A minibinder against RNA polymerase subunit sigma-24

The site on RNA polymerase subunit sigma-24 from unclassified Flavobacteriaceae posed a mixed chemical problem: aromatic and aliphatic side chains lay among arginines, lysines and aspartates, so a binder had to cover nonpolar surface without stranding the neighbouring charges. Nothing was measured experimentally; all structures and binding effects were computational predictions.

Target sequence, possibly a single domain: MNKLTSEDFKMIYDNHFDNLRRYLYYRSGDQDLSADIAQNVFMKIWKKKIDISKGNIKSLLFKMGTDEFISNYRRLKIERDYVNSQDFKLVHETNDQNDFAEKKQKFEKALMTLTDKQRVALLMNKMEGLTYKEIAESLNLSQKAIEKRISLALSALKNNLNDL

Starting 65-residue binder: MTEKEREIYRIFLKGVKEIKSLKSKKEKEEVAKETKEKIREIAKEVDPSWNDNIAFGLGELNILA

A model of the two together, with the target as the first chain:
């Protein structure tokens, strides 16, 4: 049965929109595009009354967001940015003066040293709290593949972040 | 930064320093859990515009542990 009420939609939106938007931001470097893609995902769920029968809403949202991102970025700046524009972060240079901003910038630079596959798995797990199973469902991969990507991502990040 | 935002940052830095001084993964995870709980409690009183900073702090604690 199609069970999507306005109340269910609002709850899902309130609980997950920022998480999805932030994941897309860390993947793209583009605040406006990230918000647009996240909004498009939620609009699809609402307009099409997509069945959210409690299978795993996180897996679904992140799968839809990833698919929408790939569709919008197929021939876009992100593919080219992995090569050239580490210094060209679309939104970041104007951040407010606070101690978090410096640490956040260092973290974001370290993320860009990862392969796209490693970065995605790490963000979903460590930043947005998805389990390995949820990530595997979102990306249509085995849990073992996700475990390996996260392990490699953590190893690479330690070389860049934990310089004592 | 507001007073609550400064308090979150201090808790974060203390947690990071504590985790880096430990050798045991279990102890690191315990400190990370306690630090995140303190941050989340204060975050209830913080403007939502800070949510991305809070998520960064929670994420880094997860990675360090």

In the starting model, the binder's third helix set Phe56 and Ile63 against the surface around target Phe107, while its first helix reached target Phe100 and Lys103. Each variant was made from the current lead, initially this design, and its changes were kept only if it became the new lead.

1. Methionine in place of Asp52 seemed to hurt predicted binding severely. The aspartate, in helix 3, had formed salt bridges with target Arg21 and Arg22, and without it the binder could not be placed reliably. A neutral side chain presumably left both arginines without their countercharge.

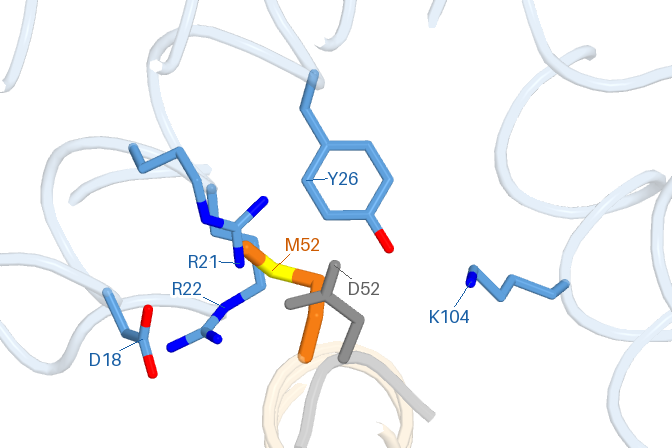
Methionine (orange) in place of Asp52 (gray), overlaid on the earlier pose, with target Arg21 and Arg22 in blue. Dashes in these pictures mark polar contacts in a single prediction; some don't hold up in repeat predictions, and the text doesn't count them.

2. According to the model, glutamine in place of Leu58 likely diminished binding greatly. This helix 3 leucine had no steady target contact, so contacts did not explain why the pose became uncertain. It may have supported the binder's own fold.

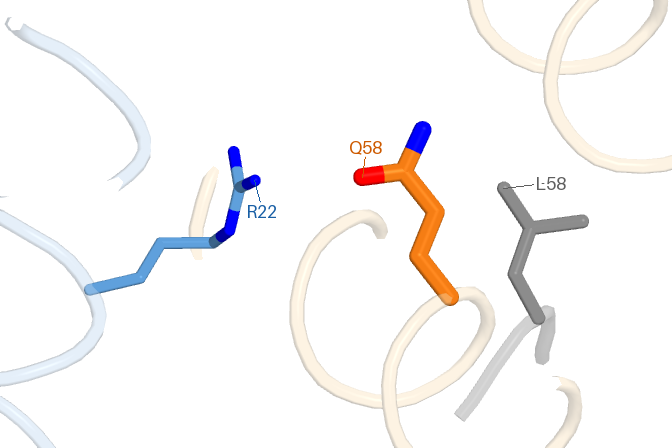
Glutamine in place of Leu58, with target Arg22.

3. In terms of predicted binding, valine in place of Asp52, arginine in place of Ala55 and methionine in place of Phe56 were together a large step backward. Asp52 and Ala55 had both met target Arg22, while Phe56 had lain against target Phe100, Lys103, Lys104 and Phe107. No dependable complex emerged. Removing an acid and adding a base beside arginines plausibly caused repulsion, although no single change could be blamed.

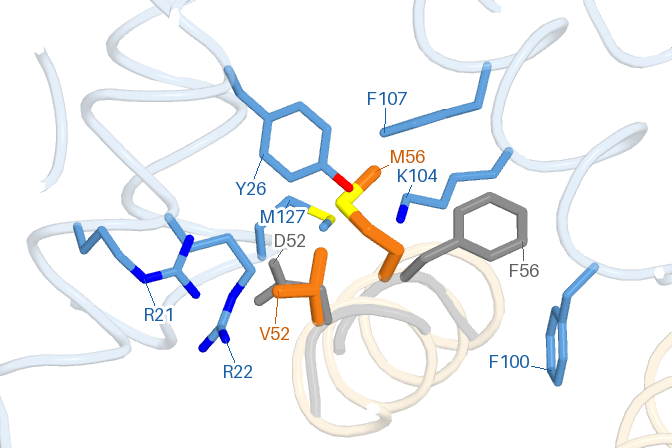
Methionine in place of Phe56 and valine in place of Asp52, overlaid on the earlier pose, with target Arg21, Arg22, Phe100 and Phe107.

4. Judged against the current lead, glutamine in place of Leu64 conferred much weaker predicted binding. This leucine, at the end of helix 3, had no persistent target partner, yet the variant lacked a credible pose. The contacts offered no explanation.

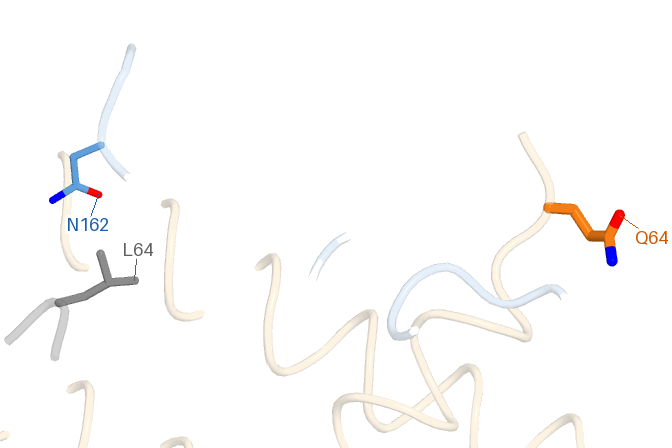
Glutamine in place of Leu64, overlaid on the earlier pose, with target Asn162.

5. For arginine in place of Lys33, methionine in place of Phe56 and isoleucine in place of Glu60, the model returned greatly improved binding. Position 33, in helix 2, stayed out of the interface. Met56 retained target Phe100, Lys104 and Phe107, although both this position and binder Leu13 lost target Lys103. Whereas Glu60 had made no steady contact, Ile60 reached target Phe107 and Leu164. Wider nonpolar coverage may have helped, but the changes were not separated. All three entered the new lead.

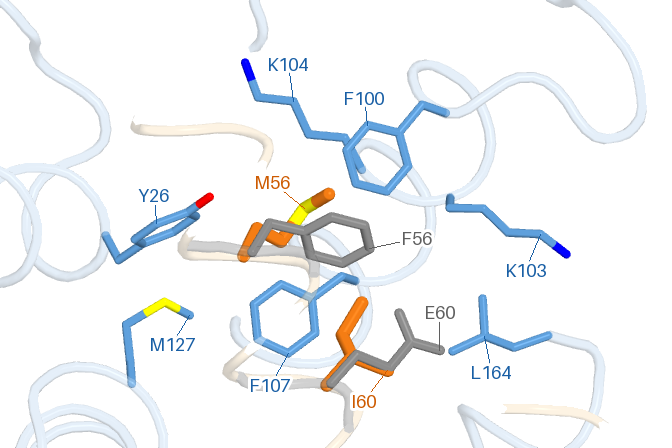
Methionine in place of Phe56 and isoleucine in place of Glu60, with target Phe100, Phe107 and Leu164.

6. Lysine in place of Ile60 appeared to damage predicted binding badly. The isoleucine had rested on target Phe107 and Leu164, and the variant found no convincing placement. Together with the earlier glutamate, this suggested that the patch suited hydrocarbon better than either charge.

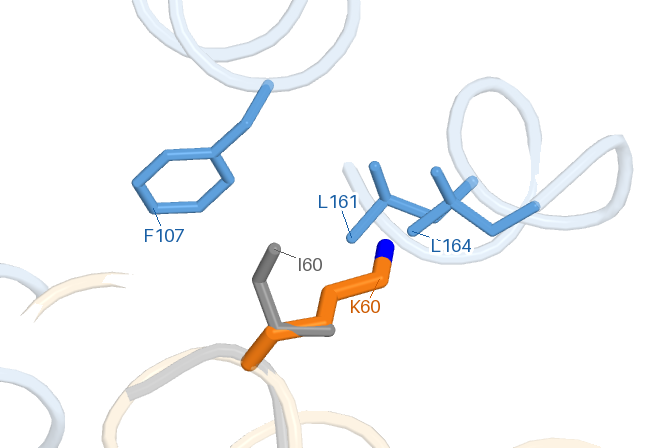
Lysine in place of Ile60, overlaid on the earlier pose, with target Phe107, Leu161 and Leu164.

7. The model indicated that methionine in place of Phe12, isoleucine in place of Ala55 and leucine in place of Ile63 likely weakened binding sharply. Phe12 had touched target Phe100, Ala55 target Arg22, and Ile63 a target pocket of Phe107, Leu122, Lys126, Leu154 and Leu157. The new pose was unresolved. Since all three positions stayed nonpolar, shape probably mattered at one or more of them.

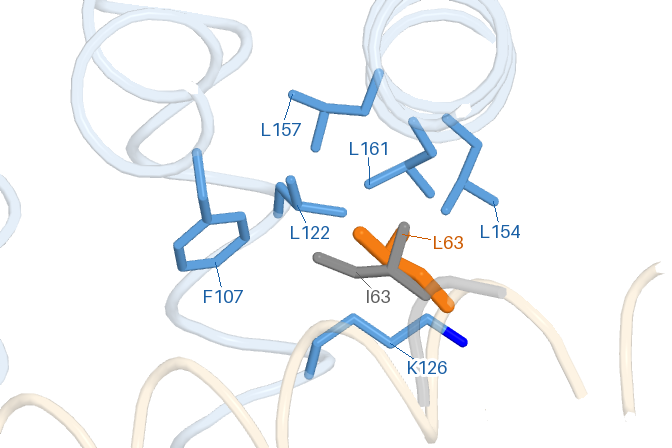
Leucine in place of Ile63, with target Phe107, Leu122, Lys126, Leu154 and Leu157.

8. For computed binding, arginine in place of Tyr9 was a major setback. The helix 1 tyrosine had covered target Asp99 and Phe100. Arginine kept only Phe100, while binder Leu13 picked up Asp99. No salt bridge appeared, suggesting that the ring's broad face was worth more here than a positive charge.

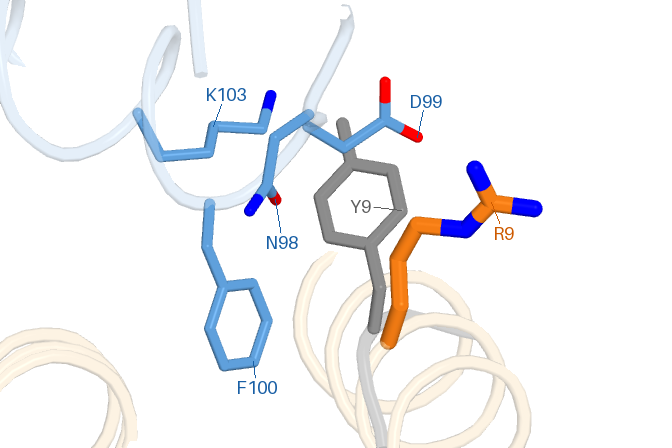
Arginine in place of Tyr9, with target Asp99 and Phe100.

9. Relative to the current lead, tyrosine in place of Met56 gave far poorer predicted binding. Tyrosine kept target Lys104 and Phe107, hydrogen-bonded to target Tyr26 and Glu108, and reached target Met127. However, it left target Phe100, and binder Ile60 lost target Leu164. The new polar bonds apparently did not repay the lost packing and the cost of shedding water.

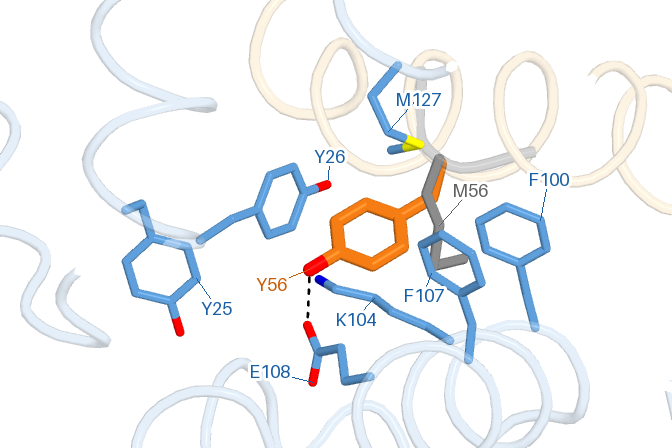
Tyrosine in place of Met56, with target Tyr26, Phe100, Phe107 and Glu108.

10. Modelling of tryptophan in place of Phe12 showed improved binding. This helix 1 position exchanged target Phe100 for Lys103, whose long aliphatic stem and terminal charge could both suit a broad indole ring. The variant became the current lead.

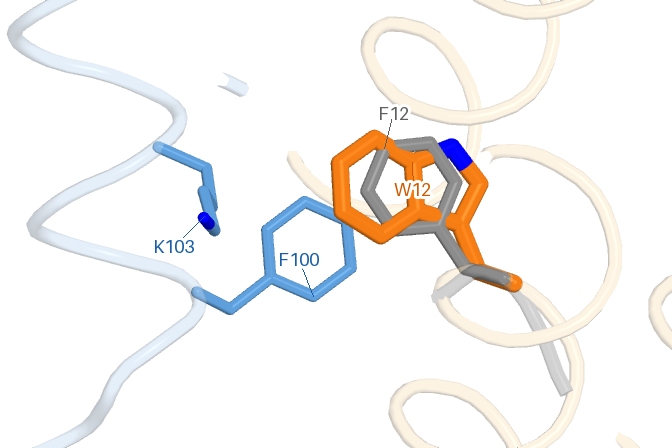
Tryptophan in place of Phe12, with target Phe100 and Lys103.

11. Valine in place of Lys20 seemed very harmful to predicted binding. The helix 1 lysine had hydrogen-bonded to the backbone of target Leu161, Asn162 and Leu164, which a valine side chain cannot do. Valine instead met target Lys158 and the pose shifted. Despite new contacts elsewhere, binder Met56 lost target Phe107 and Met127, and binder Ile60 lost target Leu164. The lysine had probably helped hold the binder in register.

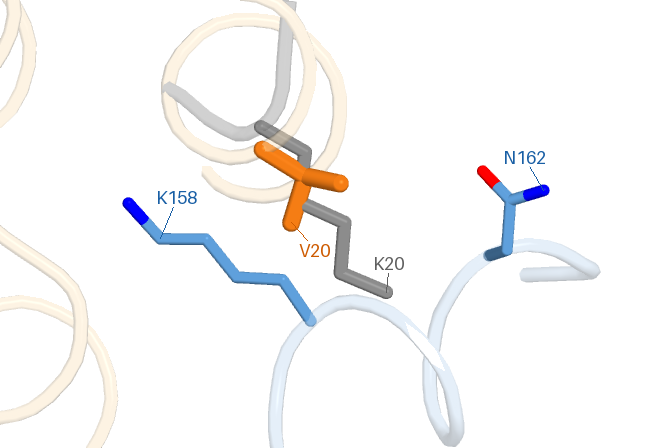
Valine in place of Lys20, with the old binder overlaid on the new pose beside target Lys158 and Asn162.

12. By the model's account, aspartate in place of Ser24 likely had no appreciable effect on binding. Neither residue engaged the target from this loop, and the change was not kept.

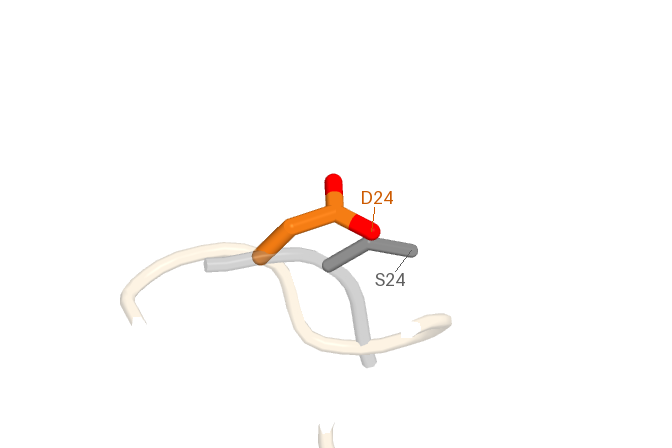
Aspartate in place of Ser24, with no target residue near enough to draw.

13. In predicted binding, proline in place of Glu3 was neither a gain nor a loss. Neither residue contacted the target steadily, and proline is often tolerated in a helix's first turn. The current lead stood.

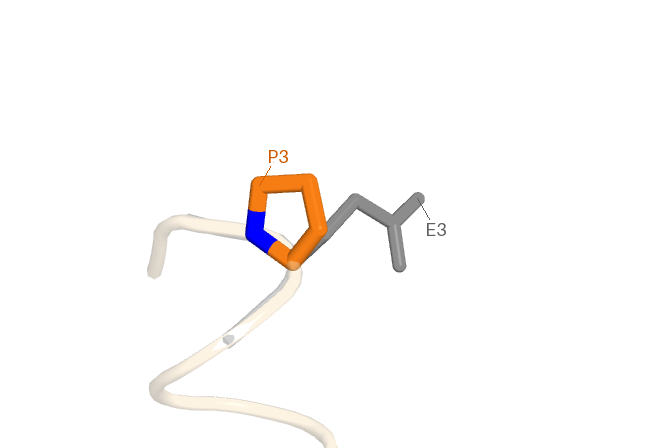
Proline in place of Glu3, with no target residue within drawing range.

14. Compared with the current lead, arginine in place of Leu13, glutamate in place of Lys20 and serine in place of Leu64 conferred greatly diminished modelled binding. Leu13 had only grazed target Lys103, but Lys20 had bonded to the target's C-terminal backbone, and Leu64 by now lay against target Leu161. No trustworthy pose resulted. Glutamate's inability to donate those hydrogen bonds was one possible cause among the three changes.

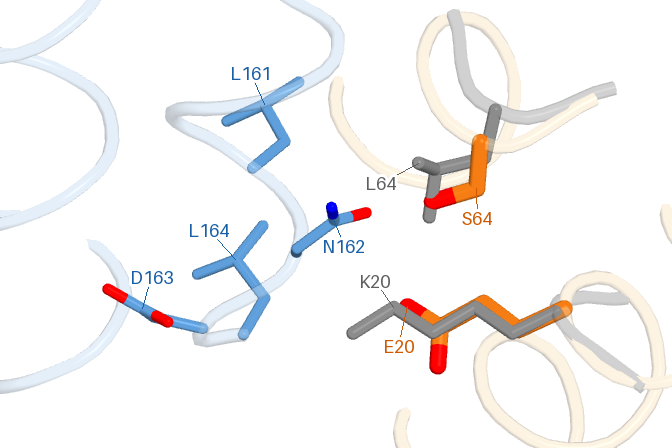
Glutamate in place of Lys20 and serine in place of Leu64, overlaid on the earlier pose, with target Leu161, Asn162 and Leu164.

15. The calculation for leucine in place of Met1 gave essentially unaltered binding. The terminal residue's contact with target Asn98 became marginal and binder Met56 lost target Met127, suggesting that neither contact contributed much. Methionine was retained.

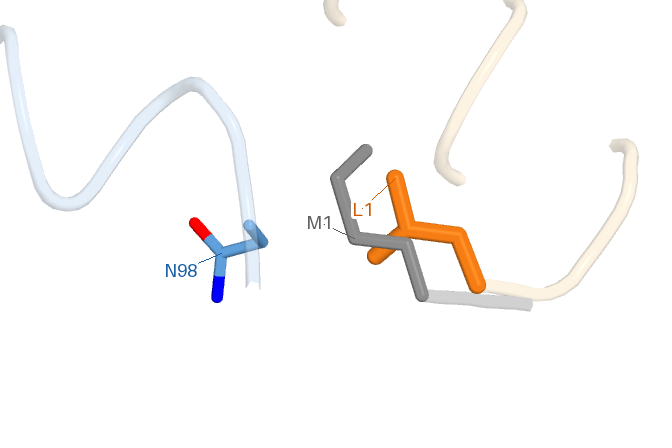
Leucine in place of Met1, with target Asn98.

16. Leucine in place of Gly57 seemed to help predicted binding. Glycine had scarcely reached target Phe100, whereas leucine packed against the ring and may also have steadied helix 3. Binder Met1 and Tyr9 gained hydrogen bonds to target Gln97 and Asp99, respectively, while binder Lys20 lost its bond to target Leu161 and Met56 lost target Met127. The change was kept.

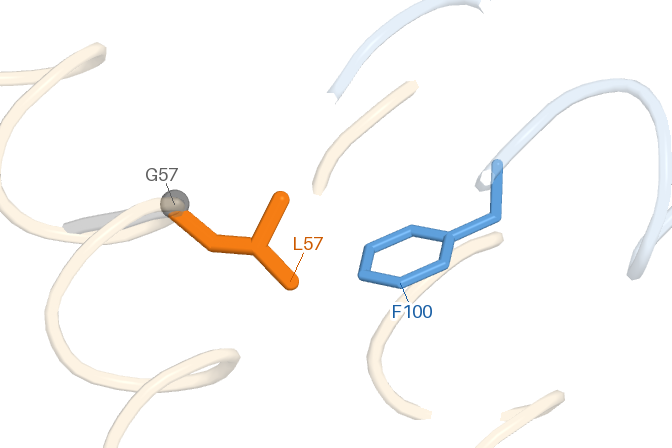
Leucine in place of Gly57, with target Phe100.

The best design overall was variant 16, carrying Trp12, Arg33, Met56, Leu57 and Ile60. It had a confidently modelled interface and was predicted to bind far better than the starting design.

Final sequence: MTEKEREIYRIWLKGVKEIKSLKSKKEKEEVARETKEKIREIAKEVDPSWNDNIAMLLGILNILA

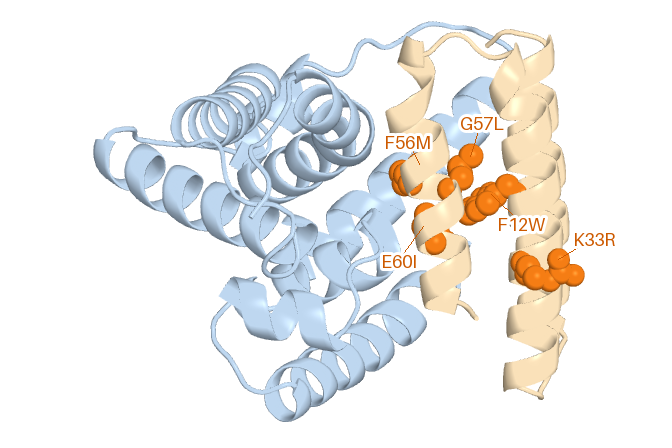
The final complex, with the target pale blue, the binder pale orange and side chains that differ from the start as orange spheres.

The predictions favored nonpolar coverage of target Phe100 and Phe107, supplied by binder Met56, Leu57 and Ile60, with Ile63 in the adjoining pocket. Binder Trp50 and Asn53 also met Phe100 but were never varied. Around this core, the models preferred aromatic rings at binder positions 9 and 12, an acid at 52 facing target Arg21 and Arg22, and lysine at 20 donating hydrogen bonds to the target's C-terminal backbone. They disfavored removing either polar anchor, a positive charge at 9 or 60, tyrosine at 56, and glutamine in place of Leu58 or Leu64.